# An antibody Fv against an HTH cro/C1-type domain-containing protein

The target, an HTH cro/C1-type domain-containing protein, has the sequence: MSKIIEDIRDDLAALHDAGAVGKVTLREFDSLCPPPVRDLDATDIRRLRESLNFSQPVFALHLHTTASTVRKWEQGQTRPTGPALKLLNLIADKGLQAIL

The starting Fv has the sequence: VH: QVQLVQSGAEVKKPGASVKVSCKASGYIPTGGFINWVRQAPGQGLEWMGDIIPLSGITQYDKKFQGRVTMTRDTSISTAYMELSRLRSDDTAVYYCARSRIKDFVGFSMNVWGQGTTVTVSS VL: DIQMTQSPSFLSASVGDRVTITCRASQGISNRLAWYQQKPEKAPKRLIYAADILQSGVPSRFSGSGSGTEFTLTISSLQPEDFATYYCQQTDGYTRTFGQGTKLEIK

Backbone model:
């Protein structure tokens, strides 16, 4: 479990103990929270884009980045981080609709 | 849930071709891959290649390059693997297996068809 | 191409035992490794992907570890339904290579 998810889980547990959060338990949180954010390499990114039948410019548009950035990721020159990495994981886990 | 249902067993002579089908029930056009894996009697698993149904992009293991063709028909949610110039050592169970978009890190195979036995004998 | 070597090829164990199967890649594959279970006359089932992520619905007695070139599948307390053949698979890049398999038998 990533450090971010562990921190959120700890915060929810504290809120639940204080009665500020309803019936959501730590078990229910774990079942409802997004999967851990996974690092993706160049091949993973390219295959994700191809599996969605997107061009690099269209893929970049949905990720709020540039075609040049996507191309660099797919060439292994740079790696997605921060918001872009989160969006890539959301698309993989929940499909394109999760970011529209 | 996605289920993969494969075509029935085939008996072929050396030099012939075989085409195995793999129909996805509940197939979703959101992507993923169909892999083809074979297993000779008493042997381990051998990856042959994959196809991305939405784009039609294929890749093949070099052992099968030039003999294998993977295709699909998205209108009936079906993938196909055709192996030509069959030899007796192509006798195996042939599986299709789906890698989902959410299996993104490495695209391993979480859903498998029941297998299709192909026997190559004179 | 990336070669995958499993050890042992055969393993005899009793119900309740802790068993360990190892898999070695001929080059670094980071965490791009999956483990499958196959019973006779059945298709394989995925147990673990990305080296250590347990497939939903797989019992928690199964666990995976490792990265780079050395990987381990552990069954913490063997159950009767666990007697099967186990395969590792590298999933790095475009090719997919399986290990030769480990047959786990009743002692």
């Amino acid at each position: 479990m990533s450090k971010i998810i562990e921190d959120i889980r700890d915060d929810l547990a504290a809120l639940h103990d204080a009665g500020a959060v309803g019936k959501v338990t730590l078990r229910e949180f774990d079942s409802l929270c997004p999967p851990p954010v996974r690092d993706l390499d160049a091949t993973d990114i390219r295959r994700l884009r191809e599996s969605l039948n997107f061009s690099q410019p269209v893929f970049a548009l949905h990720l709020h980045t540039t075609a040049s950035t996507v191309r660099k990721w797919e060439q292994g020159q740079t790696r997605p981080t921060g918001p872009a990495l989160k969006l890539l994981n959301l698309i993989a886990d929940k499909g394109l609709q999760a970011i529209l | 849930q996605v289920q993969l249902v494969q075509s029935g067993a085939e008996v072929k002579k050396p030099g012939a071709s075989v085409k195995v089908s793999c129909k996805a029930s509940g197939y979703i056009p959101t992507g993923g891959f169909i892999n083809w894996v074979r297993q000779a009697p008493g042997q381990g698993l051998e990856w042959m290649g994959d196809i991305i149904p939405l784009s039609g992009i294929t890749q093949y293991d070099k052992k099968f390059q030039g003999r294998v063709t993977m295709t699909r028909d998205t209108s009936i949610s079906t993938a196909y693997m055709e192996l030509s110039r069959l030899r007796s050592d192509d006798t195996a169970v042939y599986y299709c297996a789906r890698s989902r978009i959410k299996d993104f890190v490495g695209f391993s195979m979480n859903v498998w068809g029941q297998g299709t036995t192909v026997t190559v004998s004179s | 191409d990336i070669q995958m070597t499993q050890s042992p090829s055969f393993l005899s164990a009793s119900v309740g035992d802790r068993v360990t199967i190892t898999c070695r890649a001929s080059q670094g594959i980071s965490n791009r490794l999956a483990w499958y279970q196959q019973k006779p006359e059945k298709a394989p089932k995925r147990l673990i992907y990305a080296a250590d992520i347990l497939q939903s619905g797989v019992p928690s007695r199964f666990s995976g570890s490792g990265s780079g070139t050395e990987f381990t599948l552990t069954i913490s307390s063997l159950q009767p339904e666990d007697f099967a053949t186990y395969y590792c698979q590298q999933t790095d890049g475009y090719t997919r290579t399986f290990g030769q398999g480990t047959k786990l038998e009743i002692k």

The site centres on a target helix running from Thr43 to Leu52. It also takes in the preceding loop, Arg38 to Asp41, Asn53 just beyond the helix, and a second helical patch around Asn89 and Ala92.

Numbering is sequential along each chain. Binder residues carry the label VH or VL, and unlabelled residues belong to the target. Each mutant is made from, and compared with, the baseline, meaning the best design so far. All structures and effects on binding are computed, not measured.

## CDR-L3 and the central helix

Once VL Y94D is introduced into CDR-L3, binding is expected to increase relative to the starting design. VL Tyr94 lies against Thr43 and Arg47 and hydrogen bonds to Arg46. The aspartate trades these contacts for a salt bridge with Arg46, suggesting that a negative charge suits this basic stretch better than an aromatic ring. The mutant becomes the baseline.

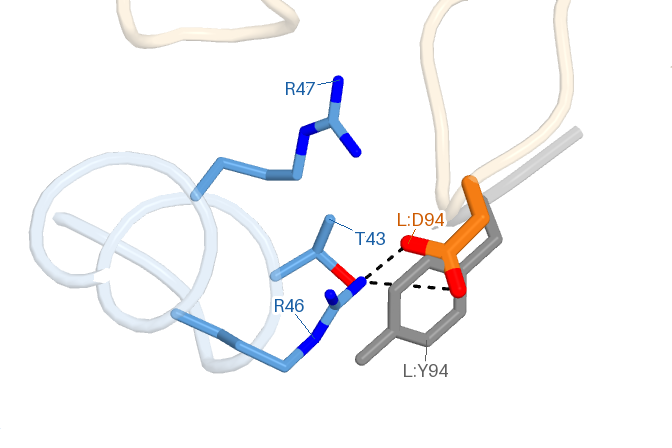
VL Y94D beside Thr43, Arg46 and Arg47, with the old side chain gray, the new one orange and target residues blue. Only one of the repeated predictions is pictured each time, with dashes for its possible hydrogen bonds; the description keeps to bonds found in a majority of the models.

Consider next VL G93S, in the same loop, which is predicted to hurt binding. VL Gly93 only grazes Thr43, and the serine mutant cannot be placed reliably, so contacts do not explain the loss. The loop may need glycine's small size or backbone freedom. The glycine stays.

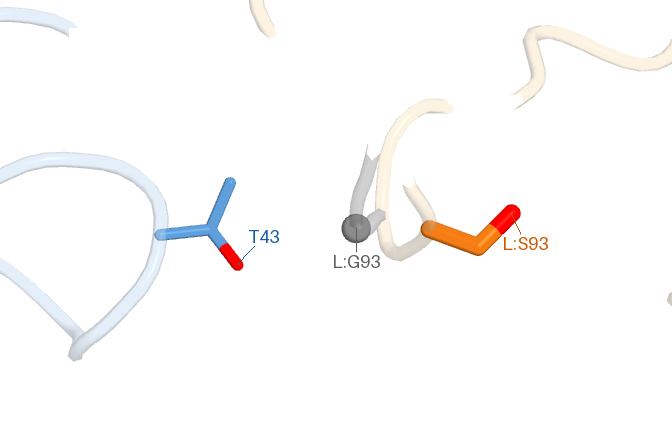
VL G93S near target Thr43, with the mutant laid onto the earlier design's pose.

With VH F107D, in CDR-H3, the binder is predicted to rank far below the baseline. VH Phe107 rests against Asp44 and Arg47, whereas the mutant has no dependable bound arrangement. Aspartate removes a broad nonpolar surface and could bring a negative charge close to Asp44, either of which might account for the loss. The change is discarded.

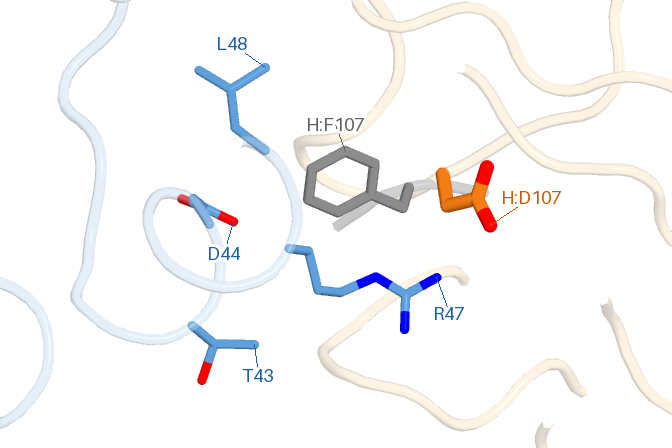
VH F107D with target Thr43, Asp44, Arg47 and Leu48.

The modelled interaction of the VH I52E mutant loses a great deal of strength against the baseline. In CDR-H2, VH Ile52 sits against Glu50 and Ser51. How the glutamate mutant would bind is uncertain, but repulsion from Glu50 and the loss of nonpolar packing are plausible causes. Isoleucine is retained.

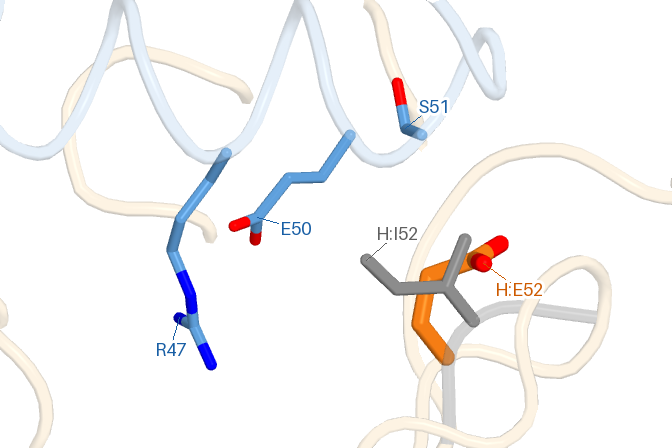
VH I52E with target Arg47, Glu50 and Ser51.

## The target loops flanking the helix

When VL D92K is made in CDR-L3, binding is expected to rise above the baseline. VL Asp92 places its negative charge near that of Asp41, while lysine forms a salt bridge with the same residue. Reversing the charge appears to turn a repulsion into an attraction. This change joins VL Y94D in the baseline.

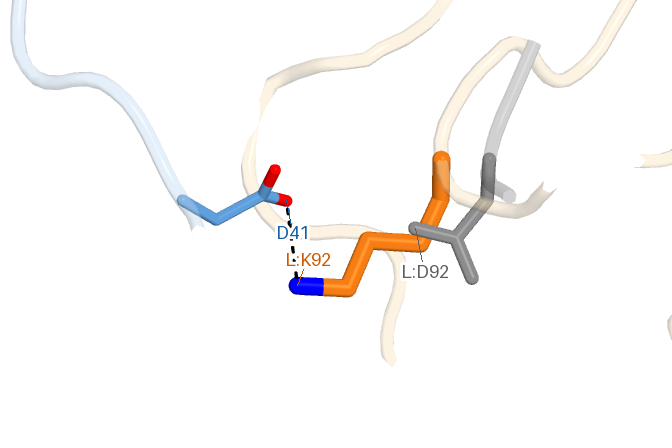
VL D92K with target Asp41.

Now take VH F104Y in CDR-H3, which is predicted to weaken binding. VH Phe104 nestles among Arg38, Leu40, Asn89 and Ala92. Tyrosine keeps the packing except at Asn89, and hydrogen bonds to Arg38 and Asn89. A hydroxyl must shed water to enter an interface, and the new bonds may not repay that cost. Phenylalanine stays.

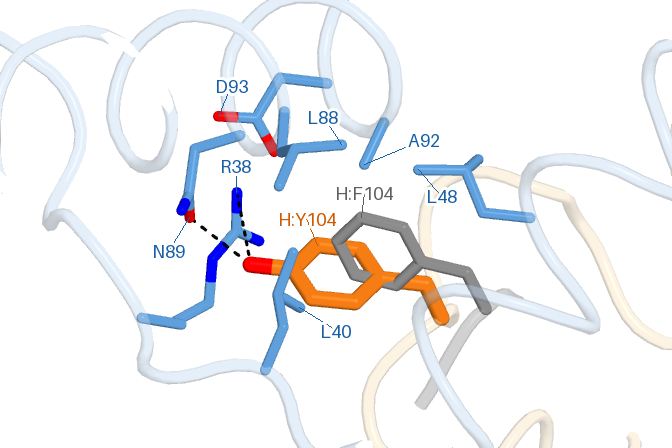
VH F104Y among target residues including Arg38, Leu40, Asn89 and Ala92.

With VH S55M, the binder is expected to rank below the baseline. VH Ser55, in CDR-H2, only brushes Glu50 and Asn53. Methionine makes fuller contact with both, and VL Asp94 gains a salt bridge with Arg47. These gains do not explain the result, although a long nonpolar side chain may be poorly suited to such polar neighbours. The change is not kept.

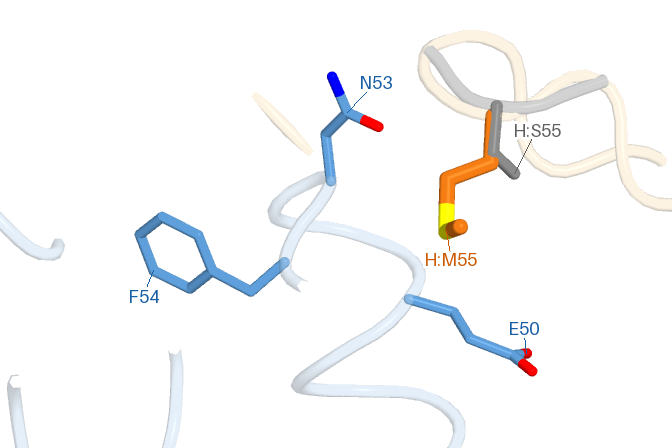
VH S55M with target Glu50, Asn53 and Phe54.

## CDR-H3 against the helix

The computed interaction of the VH F107P mutant is weaker than that of the baseline. Here VH Phe107 covers Asp44, Arg47 and Leu48, but proline scarcely reaches Asp44. Contacts of VH Phe33 with Ser51 and VH Phe104 with Asn89 also disappear, though VH Ser55 gains a hydrogen bond to the Glu50 backbone. Proline probably leaves too much of the helix uncovered, and the baseline stands.

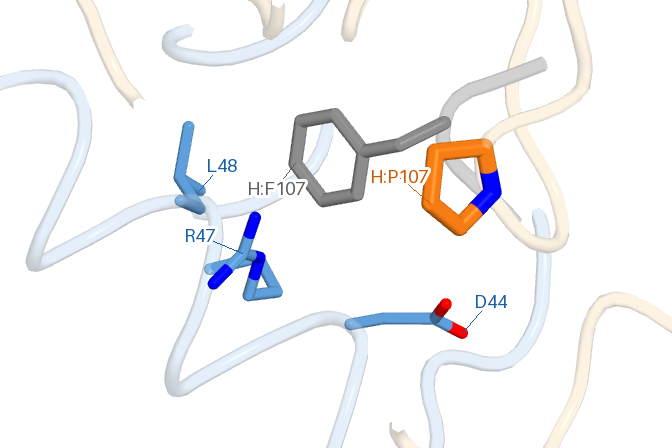
VH F107P with target Asp44, Arg47 and Leu48.

Once VH G106P is introduced next door, binding is expected to decrease. The backbone of VH Gly106 hydrogen bonds to Asp44, whereas proline makes no lasting target contact. VH Phe104 also loses Asn89, and VH Phe107 loses Leu48. Proline has no amide hydrogen and restricts the backbone, so it may both remove the bond and distort the loop. Glycine is kept.

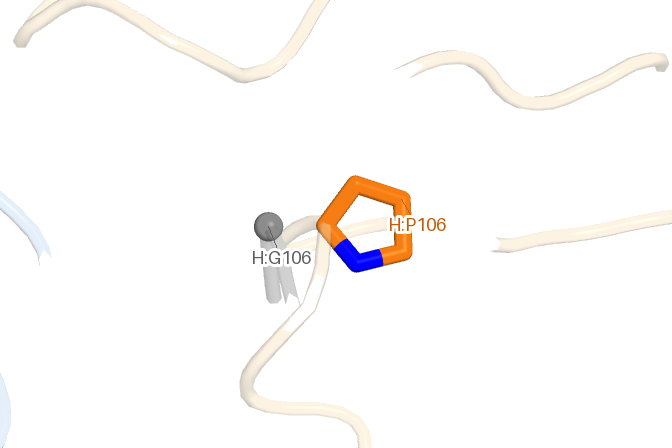
VH G106P, with the old binder laid onto the new pose.

Consider VH F107W, which is predicted to leave binding about the same. Like phenylalanine, tryptophan lies against Arg47 and Leu48, but it replaces packing at Asp44 with a hydrogen bond to that residue's backbone. Elsewhere, the VH Gly32 backbone bonds to Ser51, VH Ile101 reaches Ile91, VH Phe33 loses Ser51, and VL Arg96 is no longer near the like charge of Arg47. Either aromatic ring seems to cover the helix adequately. The baseline keeps phenylalanine.

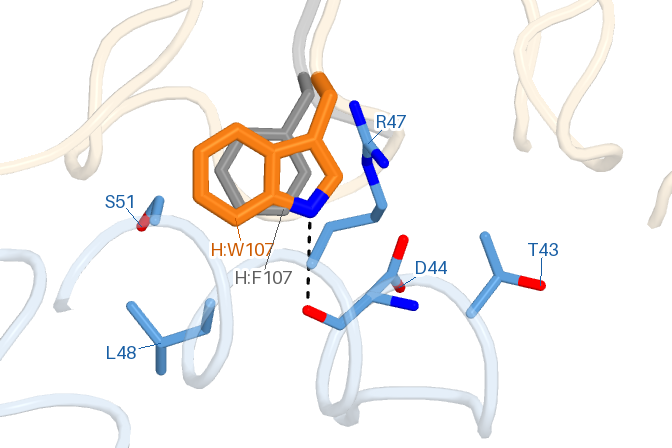
VH F107W with target Thr43, Asp44, Arg47, Leu48 and Ser51.

## From Glu50 to the Arg38 loop

With VH I57K, in CDR-H2, the binder is predicted to rank above the baseline. VH Ile57 offers Glu50 only a nonpolar surface, while lysine forms a salt bridge with it. A flexible, positively charged side chain appears to be the better partner for this carboxylate, even though VH Leu54 loses contact with Asn53. The change is carried forward with the two in VL.

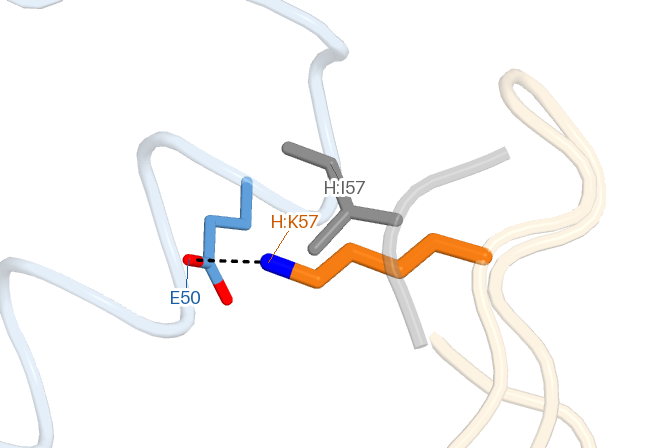
VH I57K with target Glu50.

The modelled interaction of the VH F107L mutant loses strength against this new baseline. Phenylalanine touches Arg47 and Leu48, but leucine holds only Arg47. VH Ile101 loses Leu52, and the VH Gly106 backbone loses its hydrogen bonds to Asp44 and Arg47, although VH Lys102 gains contact with target Asp93. Nonpolar character alone seems insufficient without the breadth of an aromatic ring. The change is set aside.

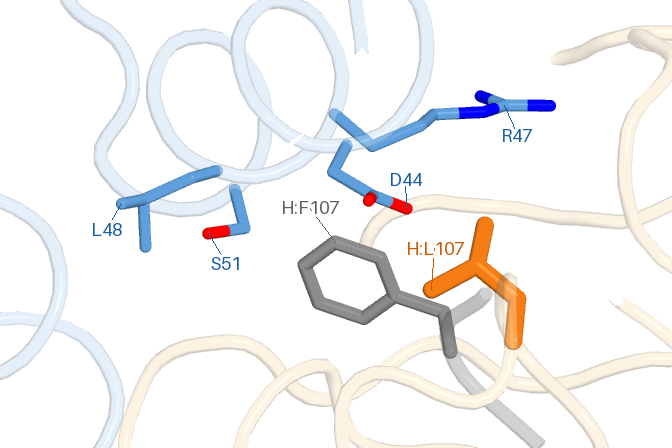
VH F107L with target Asp44, Arg47, Leu48 and Ser51.

When VH I101W is made in CDR-H3, binding is expected to fall far below the baseline. VH Ile101 fits against the nonpolar Leu48, Leu52 and Ala92. Tryptophan gives up Leu52, spreads onto Asp44 and Arg47, and hydrogen bonds to Ser51, while VH Asp50 gains a salt bridge with Arg47. However, the backbone bonds from VH Lys102 to Arg38 and VH Gly106 to Asp44 vanish, as does the VH Phe104 contact with Asn89. The bulky ring probably displaces the loop. Isoleucine stays.

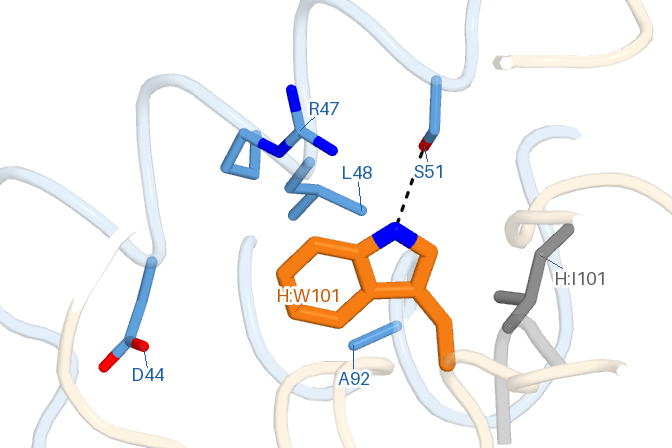
VH I101W with target Asp44, Arg47, Leu48, Ser51 and Ala92, the old binder laid onto the new pose.

Now take VH V105D, further along CDR-H3, which is predicted to hurt binding greatly. VH Val105 leans on Arg38, and aspartate hardly meets that residue despite its opposite charge. VH Ile101 loses Leu52 and VH Gly106 loses its bond to Asp44, while VH Leu54 and VH Lys57 gain packing against Asn53 and Glu50 respectively. The nearby Asp39 and Asp44 may repel an added carboxylate. Valine is retained.

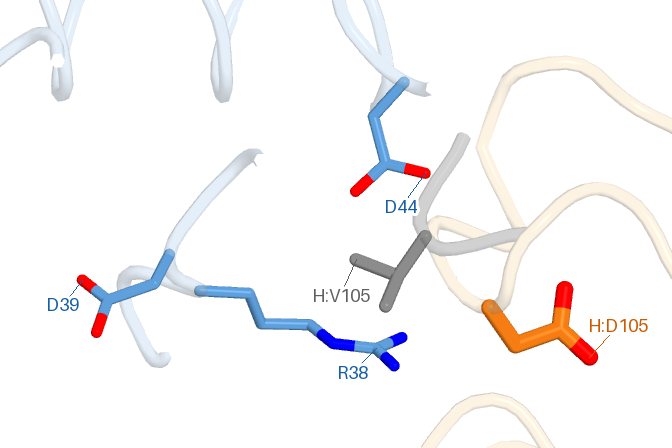
VH V105D with target Arg38, Asp39 and Asp44.

With VH F107P, now made alongside VH Lys57, the binder is expected to rank below the baseline. Proline keeps contact with Arg47 but not Leu48. VH Phe104 loses Asn89 and VH Gly106 loses its backbone bond to Arg47. New packing by VH Leu54, VH Lys57 and VH Val105 apparently cannot make up for the missing aromatic ring, and the baseline is unchanged.

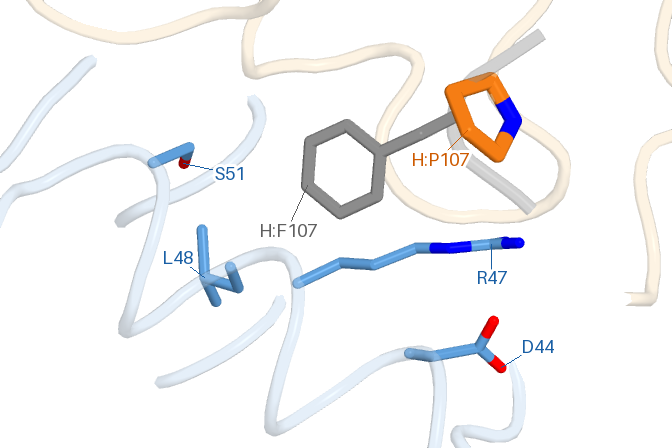
VH F107P with target Asp44, Arg47, Leu48 and Ser51.

The computed interaction of the VL R32N mutant is far weaker than that of the baseline. From CDR-L1, VL Arg32 hydrogen bonds to the Asp39 backbone, lies along Asp41, and forms salt bridges with Asp41 and Asp44. The mutant yields no trustworthy placement. Asparagine, being short and neutral, presumably cannot serve this acidic cluster. Arginine stays.

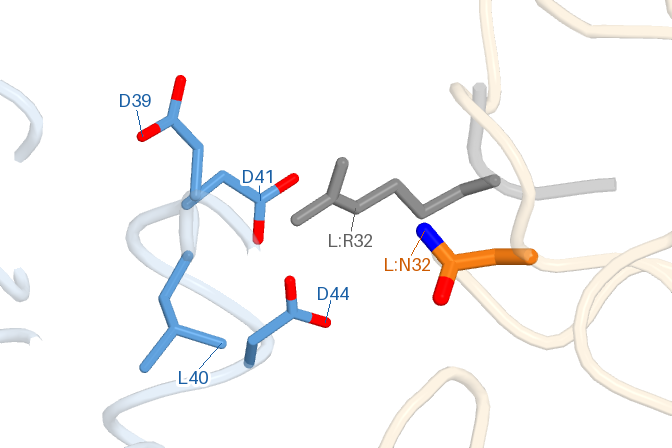
VL R32N with target Asp39, Leu40, Asp41 and Asp44.

## The interface as a whole

The best design of the series carries VL Y94D, VL D92K and VH I57K. It is predicted to bind far better than the starting Fv, with moderate confidence in the modelled interface.

Its sequence is: VH: QVQLVQSGAEVKKPGASVKVSCKASGYIPTGGFINWVRQAPGQGLEWMGDIIPLSGKTQYDKKFQGRVTMTRDTSISTAYMELSRLRSDDTAVYYCARSRIKDFVGFSMNVWGQGTTVTVSS VL: DIQMTQSPSFLSASVGDRVTITCRASQGISNRLAWYQQKPEKAPKRLIYAADILQSGVPSRFSGSGSGTEFTLTISSLQPEDFATYYCQQTKGDTRTFGQGTKLEIK

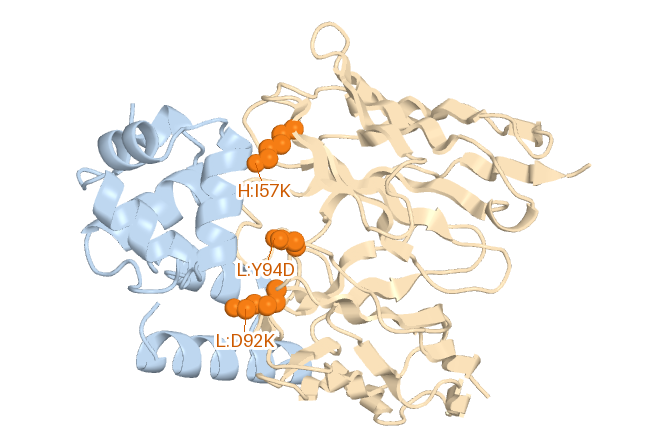
The final complex, with the target pale blue, the binder pale orange and side chains that differ from the start as orange spheres.

The predictions favor a closely fitted nonpolar centre, supplied largely by CDR-H3. They prefer a large aromatic at VH 107, either phenylalanine or tryptophan, over Arg47 and Leu48. Around it they favor VH Ile101 against Leu48, Leu52 and Ala92, VH Phe104 beside Leu40, and VH Val105 on Arg38, with VH Ile52 of CDR-H2 against Glu50 and Ser51. Glycine is preferred at VH 106 and VL 93, where the backbone itself bonds to the target in the final model.

Around that centre, the predictions favor complementary charges: VL Arg32 and VL Lys92 at the acidic patch of Asp41 and Asp44, VL Asp94 opposite Arg46, and VH Lys57 opposite Glu50. They disfavor acids at VH 52, 105 and 107, proline at VH 106 and 107, and neutral asparagine at VL 32. They also disfavor the larger side chains tried at VH 55, 101 and 104, where added contacts come with weaker predicted binding.